Interviewer: What is the target?

Designer: A bacterial abasic site processing protein, possibly just one domain of it. All structures and binding effects here come from computation, and none is an experimental finding.

Interviewer: The target sequence is: MCGRFTLTQSAEAIAEAFDLDEVPRFVPGYNIAPTQPVPTIRASKTSGREFDYLYWGLIPSWSKDPTIGARMINARAETVTEKPSFRTAFKRRRCLIVADGFYEWQKLGSKKQPYYFQLKDHQIFGFAGLWEHWHSPEGDEIQSCTILTTAANELMRSVHDRMPVILHPQDYDLWLDPTIQANERLHSLLRPYPDAEMHAYPVSTRVNSPQNDSPDCIAPLEQASVD

The starting design, a 92-residue minibinder, is: EEDAEEMVERLEAMRRQIARMARANAGSDSDEVAEQLRRFFSMLVYLVRRLLSRFPNLNSRRARRALRRLRRKVRRLRREVRRYIRRRRRRQ

The two are predicted to dock like this:
Amino acid sequence: MCGRFTLTQSAEAIAEAFDLDEVPRFVPGYNIAPTQPVPTIRASKTSGREFDYLYWGLIPSWSKDPTIGARMINARAETVTEKPSFRTAFKRRRCLIVADGFYEWQKLGSKKQPYYFQLKDHQIFGFAGLWEHWHSPEGDEIQSCTILTTAANELMRSVHDRMPVILHPQDYDLWLDPTIQANERLHSLLRPYPDAEMHAYPVSTRVNSPQNDSPDCIAPLEQASVD
Amino acid sequence: EEDAEEMVERLEAMRRQIARMARANAGSDSDEVAEQLRRFFSMLVYLVRRLLSRFPNLNSRRARRALRRLRRKVRRLRREVRRYIRRRRRRQ
Repeated sequence: MCGRFTLTQSAEAIAEAFDLDEVPRFVPGYNIAPTQPVPTIRASKTSGREFDYLYWGLIPSWSKDPTIGARMINARAETVTEKPSFRTAFKRRRCLIVADGFYEWQKLGSKKQPYYFQLKDHQIFGFAGLWEHWHSPEGDEIQSCTILTTAANELMRSVHDRMPVILHPQDYDLWLDPTIQANERLHSLLRPYPDAEMHAYPVSTRVNSPQNDSPDCIAPLEQASVD
Repeated sequence: EEDAEEMVERLEAMRRQIARMARANAGSDSDEVAEQLRRFFSMLVYLVRRLLSRFPNLNSRRARRALRRLRRKVRRLRREVRRYIRRRRRRQ
């Protein structure tokens, strides 16, 4: 399950990475967890791309209970076109979740060792995501999202058997365009990111508590022990 | 009861994130930022009310105290968000 990530770079870097018309207003995060607002990109109705915050935990539009979203933080690429919670969003409401790294825990017997994964040169990237809008009985709107997952690549496999789908920049327009509903073209994008273009290192178990939101969370464990 | 403590912790994390968003955007008059803050604050209030409606079923004093603390902090956050929105309107 892909449940923790980071976005630590500048707003200007985000605008550049996604060709945004305006520099976004965002809050850096070293330990972004589910069930809170997370940074996203969607196609704009009027021009290009728009940056927004969506609730991480997809709430199906037909749901009577919005708390179900806490269980909908990931969607498996292999079944996304069939699952009732995701199939309509897959056709019509795709997004990018903006990140520059993510965590996964390696099971070591009774212990778990967190690892931090990033693209080479700590590039900003987009997770493939889906979004939904949900209305309460009182008329309040909640917009929510989920991160697509796929089978782990070679780098990830020693840590976990699943990884988030990371899209390449040349695929962003195809993924974001709500008028494209060709399942086969879209699904072909949901592949493991090349392991040769990523790296990972162990980090402190401080990241286990989501309240710890500081640069220490991404510090390499060996660097922390040098002192 | 364990589920309730997790729900309170998640809502507190959401409250903290919204508070950080409000502070980071202090002095901004962006309509988009104001709408984001309003939406997420409304969602937080809605979810807290859902949890409170289950209050008579909570057996844990720890969970009940944590929920009361969260409610106080949500009221404080409401004032911060409202001040942001009022400044934006005056500058129009």

Where is the site?

Designer: Two binder helices lie across target strands carrying Pro37, Tyr53 and Tyr55. Around these are target loops with Arg25, Val27 and Asp65, and a helix with Pro66 and Thr67.

Interviewer: Does the first replacement, I18L, weaken or strengthen the predicted association?

Designer: Neither. Ile18, on the binder's first helix, only grazes the target's Pro37, and leucine does likewise. Isoleucine stays.

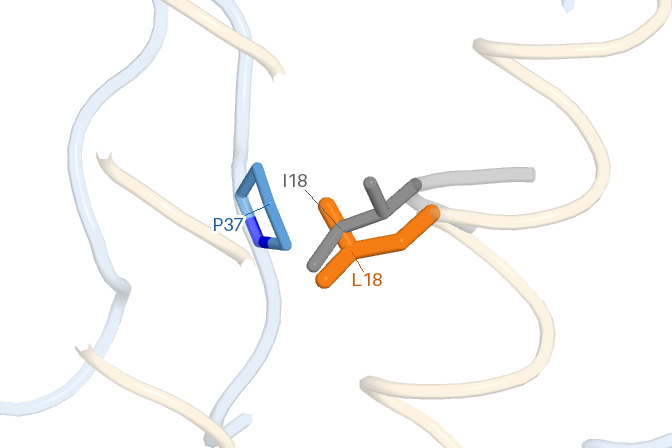
I18L beside the target's Pro37, with the old side chain gray, the new one orange and target residues blue. Only one of the repeated predictions is pictured each time, with dashes for its possible hydrogen bonds; the description keeps to bonds found in a majority of the models.

Interviewer: With N25D, is the binder expected to hold on any differently?

Designer: Yes, better. The binder's loop residue Asn25 hydrogen-bonds to the target's Arg25 and rests against it. Aspartate keeps the packing and forms a salt bridge, so complementary charge probably helps, though other contacts appear too. This becomes the running best.

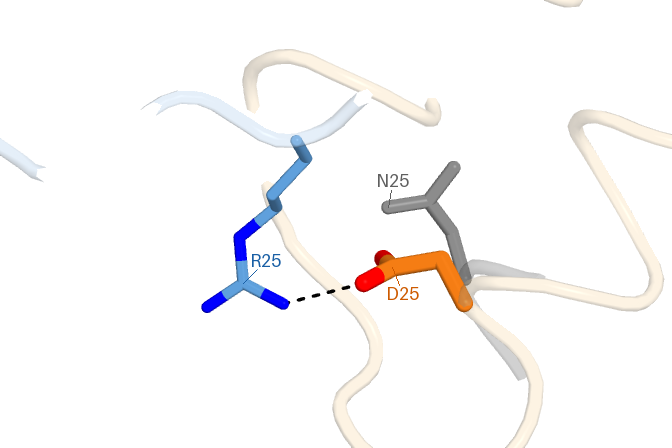
N25D with the target's Arg25.

Interviewer: Should M14I bind worse than the running best?

Designer: Yes, far worse by prediction. Met14, on the binder's first helix, lies against the target's Tyr55. With isoleucine, no reliable placement emerges, so I can only suggest that a shorter, branched side chain fits badly.

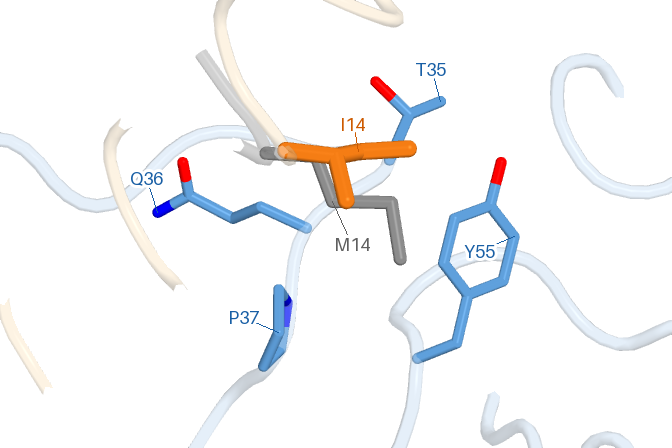
M14I near the target's Thr35, Gln36, Pro37 and Tyr55.

Interviewer: Is I18L an upgrade now that the binder carries Asp25?

Designer: No, a large predicted downgrade. The faint contact with the target's Pro37 goes, and the binder's Met21 and Asp25 lose packing. The pose may be shifting: a replacement tolerated in one design can be costly in the next.

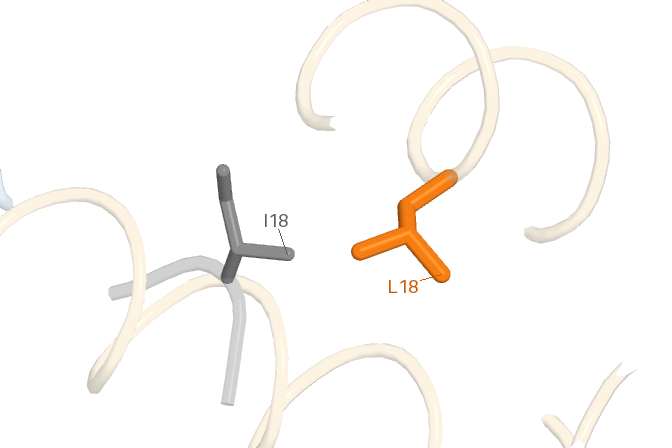
I18L, with the old binder laid onto the new pose and no target residue close enough to draw.

Interviewer: How does R54A look for binding?

Designer: Very poor; predicted binding falls sharply. Arg54, on the binder's second helix, hydrogen-bonds to the target's Thr67. Alanine has neither the reach nor the donor group, which plausibly loosens this end of the interface.

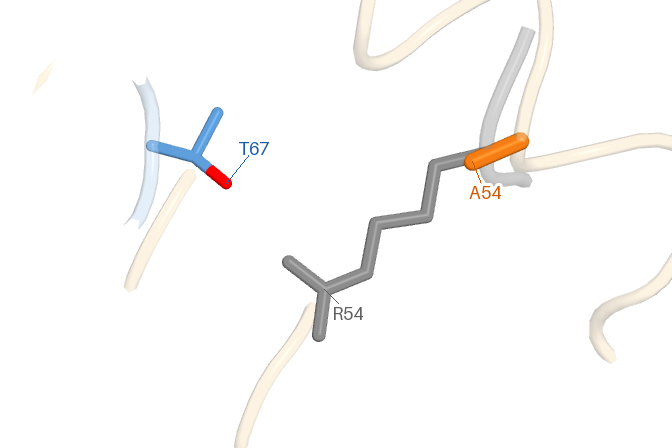
R54A with the target's Thr67.

Interviewer: Does R50S weaken or strengthen the modelled association?

Designer: It weakens it. A helical turn away, the binder's Arg50 forms a salt bridge with the target's Asp65. Serine merely brushes the target's Pro66 and Thr67. Lost length, lost charge or both could be responsible.

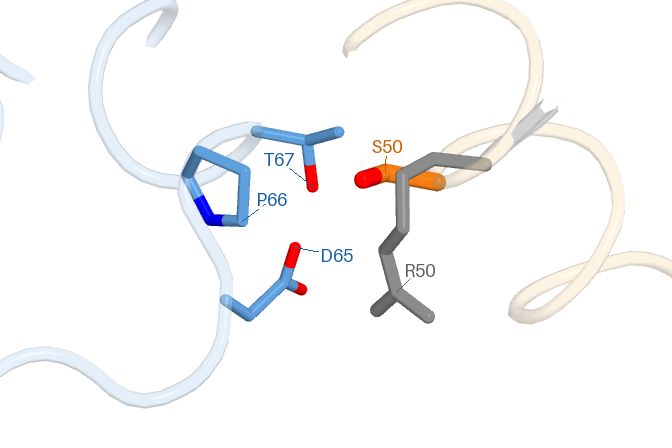
R50S with the target's Asp65, Pro66 and Thr67.

Interviewer: If we swap in R10Y, does the predicted hold change?

Designer: Yes, it loses a great deal. Arg10, on the binder's first helix, lies against the target's Thr35 and Ala70. Tyrosine keeps Thr35 but trades Ala70 for Pro34. A rigid ring may suit this spot less than a flexible, charged chain.

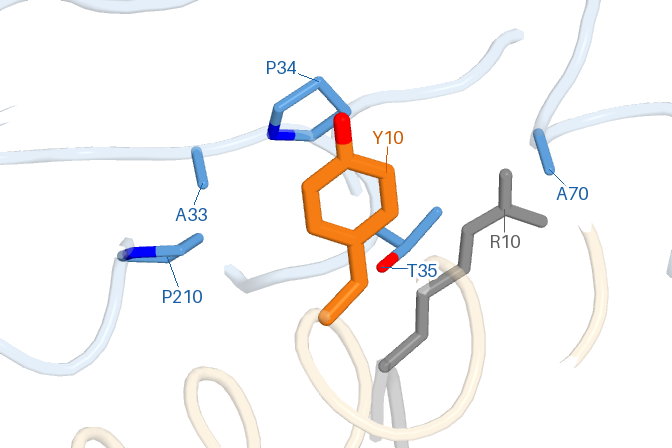
R10Y near the target's Pro34, Thr35 and Ala70.

Interviewer: Should I18V bind worse than the running best?

Designer: Yes, the prediction is much worse. Valine still skims the target's Pro37, but the binder's Asp25 and Ser28 lose their interactions with the target's Arg25. I infer that in this design Ile18 helps position the loop.

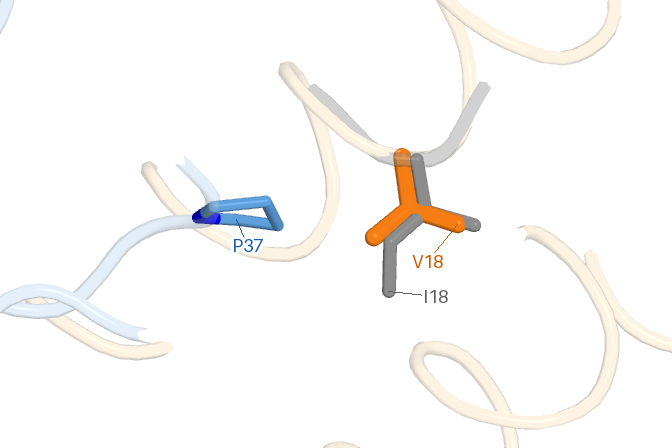
I18V beside the target's Pro37.

Interviewer: Is Q17F an upgrade?

Designer: Yes, a predicted upgrade. Gln17, on the binder's first helix, rests on the target's Pro37. Phenylalanine spreads across the target's Val27, Gln36, Pro37 and Tyr53, a largely nonpolar patch that probably rewards a broad ring. Phe17 joins Asp25 in the running best.

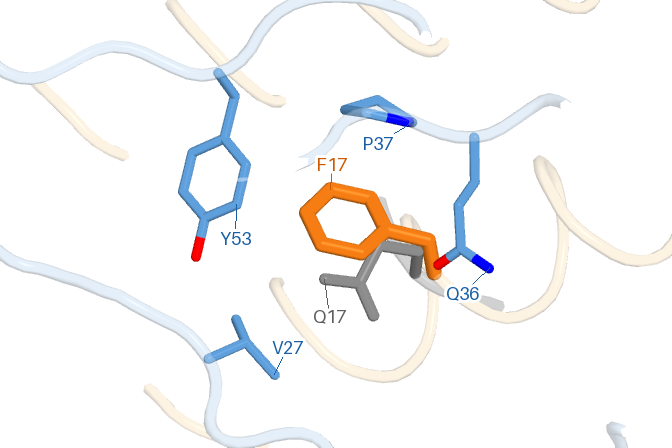
Q17F with the target's Val27, Gln36, Pro37 and Tyr53.

Interviewer: How does E32R look?

Designer: Poor; computed binding deteriorates. Glu32, on the binder's second helix, sits near the like-charged Glu22 of the target. Arginine finds a salt bridge with the target's Glu50 and a hydrogen bond to its Phe51 backbone. However, the binder's Arg10, Phe17 and Ser30 lose contacts, which may outweigh those gains.

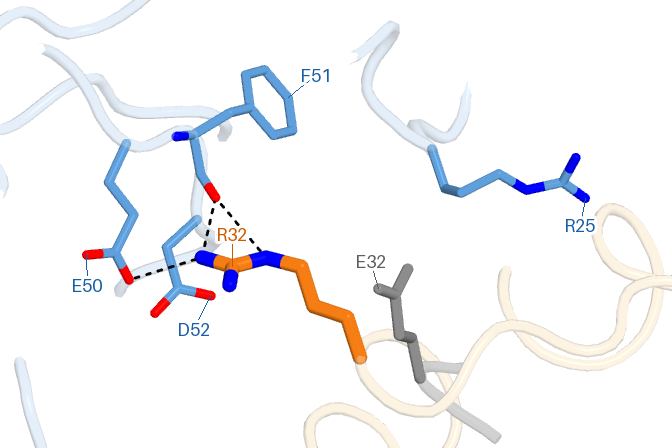
E32R near the target's Arg25, Glu50, Phe51 and Asp52.

Interviewer: Does F17L weaken or strengthen the association?

Designer: It greatly weakens it in the model. Leucine keeps the target's Val27 and Pro37 but loses its Gln36 and Tyr53. Being hydrophobic seems insufficient here; the ring's breadth probably matters.

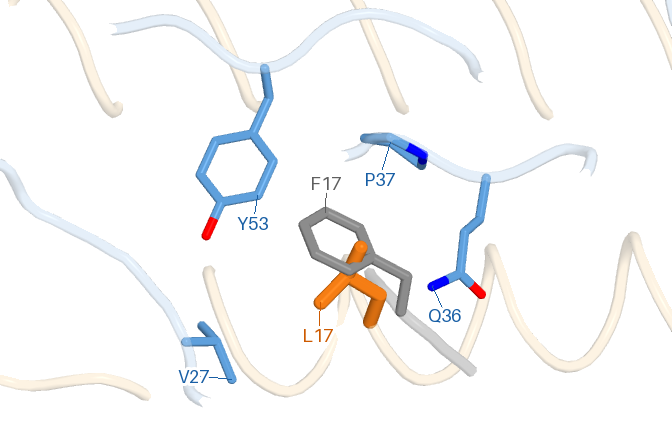
F17L with the target's Val27, Gln36, Pro37 and Tyr53.

Interviewer: With F40L, does the binder hold on any differently?

Designer: Yes, it is predicted to hold better. On the binder's second helix, leucine touches the target's Pro37 and Tyr53, just as Phe40 does. The binder's first helix exchanges some contacts for backbone hydrogen bonds to the target's Gln36 and Arg25, so the smaller side chain may let it settle differently. Leu40 is carried into the running best.

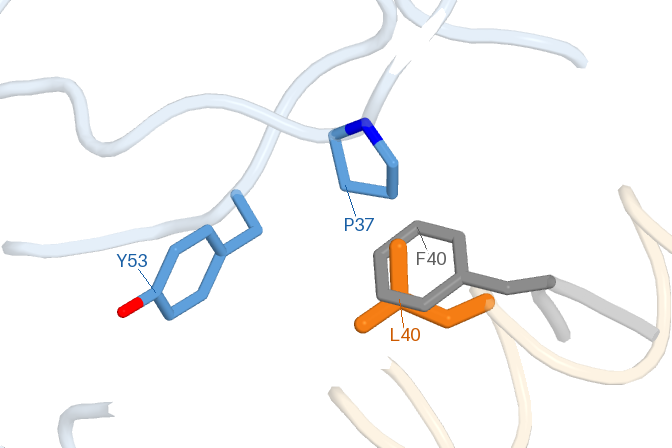
F40L with the target's Pro37 and Tyr53.

Interviewer: With Leu40 in place, should E32R bind worse than the running best?

Designer: No, it is expected to bind about the same. Arginine now turns the repulsion with the target's Glu22 into a salt bridge, while the binder's Ala22 loses a backbone hydrogen bond. An attractive charge pair brings no net benefit in either setting, and Glu32 stays.

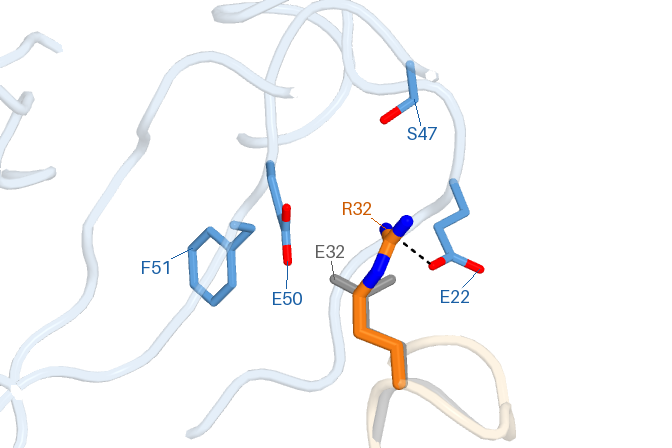
E32R near the target's Glu22, Ser47, Glu50 and Phe51.

Interviewer: Is E2A an upgrade?

Designer: More of a sidegrade, by prediction. At the start of the binder's first helix, neither glutamate nor alanine engages the target consistently. Glu2 remains.

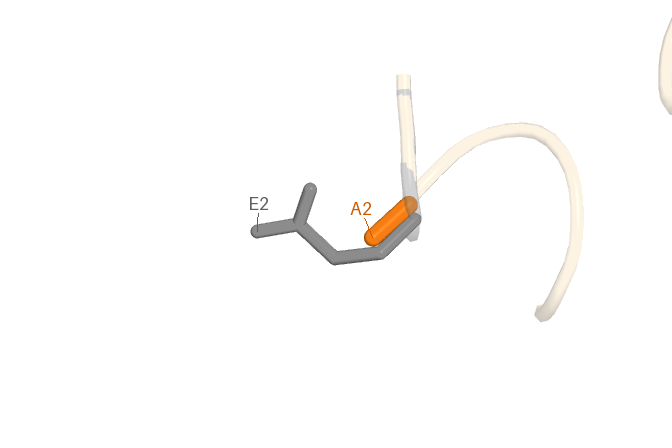
E2A, with no target residue close enough to draw.

Interviewer: How does M21A look for binding?

Designer: Very poor; modelled binding drops steeply. Met21, late in the binder's first helix, lies against the target's Tyr53. Alanine keeps the backbone hydrogen bond to the target's Arg25 but loses that packing, and the binder's Ala22 loses its own bond to Arg25. The long nonpolar side chain appears important.

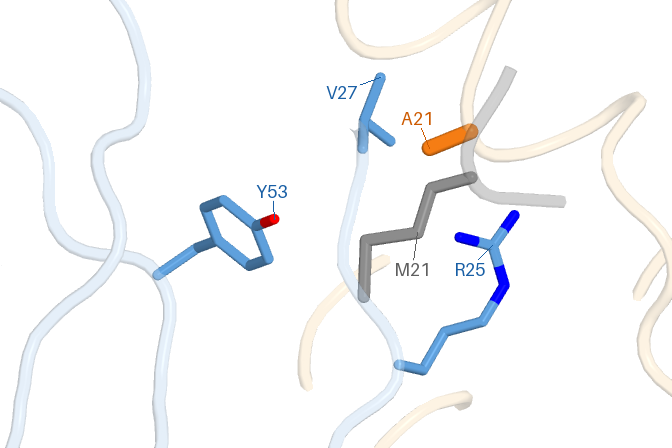
M21A with the target's Arg25, Val27 and Tyr53.

Interviewer: Does the reversal D25N weaken or strengthen the predicted association?

Designer: Neither. By now the binder's Asp25 has no lasting target contact. Asparagine touches the target's Arg25 and hydrogen-bonds to its backbone, while the binder's first helix loses some contacts. Aspartate stays, although its earlier advantage seems to depend on the surrounding design.

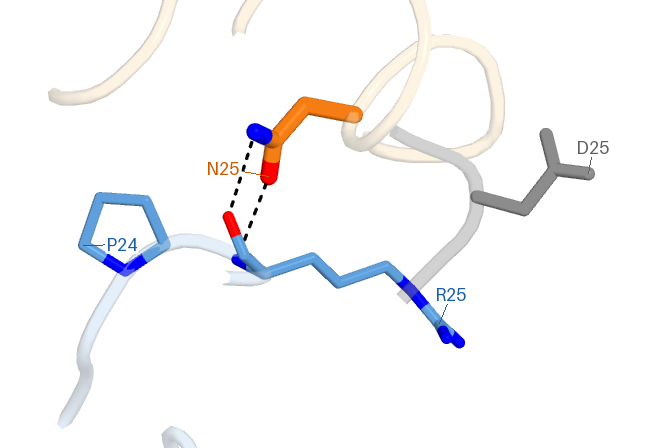
D25N near the target's Pro24 and Arg25, with the old binder laid onto the new pose.

Interviewer: With Q36M, is the hold expected to change?

Designer: Not really. Gln36, on the binder's second helix, hydrogen-bonds to the target's Phe51 backbone and touches its Asp52. Methionine gives up the bond and adds packing against the target's Tyr53, apparently an even trade. Glutamine stays.

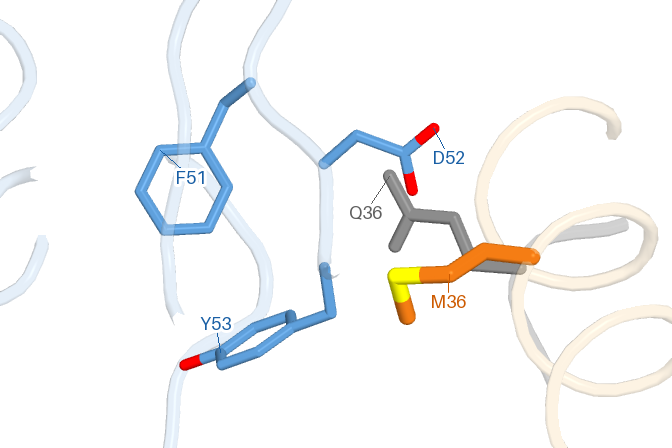
Q36M with the target's Phe51, Asp52 and Tyr53.

Interviewer: Should R50K bind worse than the running best?

Designer: No, the prediction is about level, and arginine stays. Lysine loses the salt bridge with the target's Asp65 but still lies against its Pro66. Given the serine result, a long, positive side chain may matter more than that particular bridge.

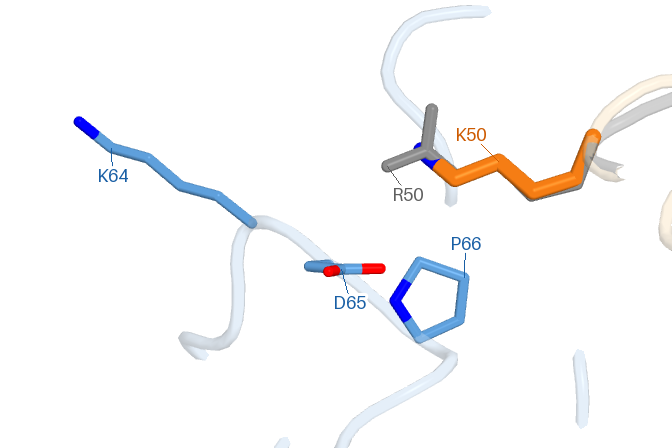
R50K with the target's Lys64, Asp65 and Pro66.

Interviewer: Which design is best overall?

Designer: The one carrying N25D, Q17F and F40L. It is predicted to bind far better than the start, with a confidently modelled interface.

Its sequence is: EEDAEEMVERLEAMRRFIARMARADAGSDSDEVAEQLRRLFSMLVYLVRRLLSRFPNLNSRRARRALRRLRRKVRRLRREVRRYIRRRRRRQ

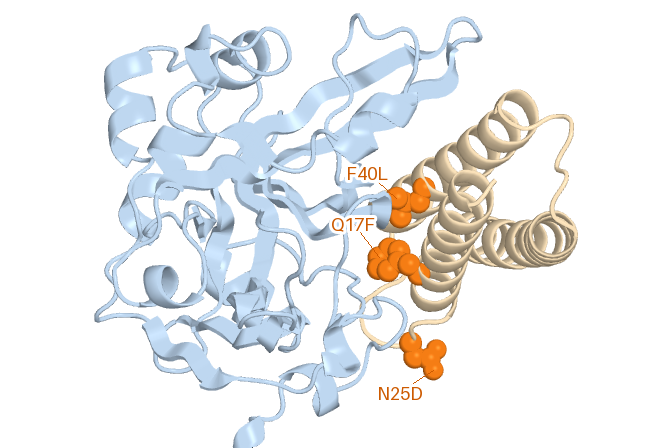
The whole final complex, with the target pale blue, the binder pale orange and side chains that differ from the start as orange spheres.

Interviewer: What does this target want from a binder?

Designer: The predictions favor nonpolar coverage of the target's Val27, Pro37, Tyr53 and Tyr55, using an aromatic ring at binder position 17, methionines at 14 and 21, and leucine at 40. Around that, they favor the binder's Arg10 against the target's Thr35, its Arg54 reaching the target's Thr67, and arginine or lysine at 50 beside the target's Pro66. The binder's Met43 and Tyr46 also cover target surface, but no step tests them.

They disfavor shortening binder positions 21, 50 or 54 to alanine or serine, and placing tyrosine at 10, isoleucine at 14 or leucine at 17. Ile18 is safest left alone despite its marginal contact. Positions 2, 25 and 36 tolerate the alternatives tried in the final design, while reversing the charge at 32 brings no predicted gain.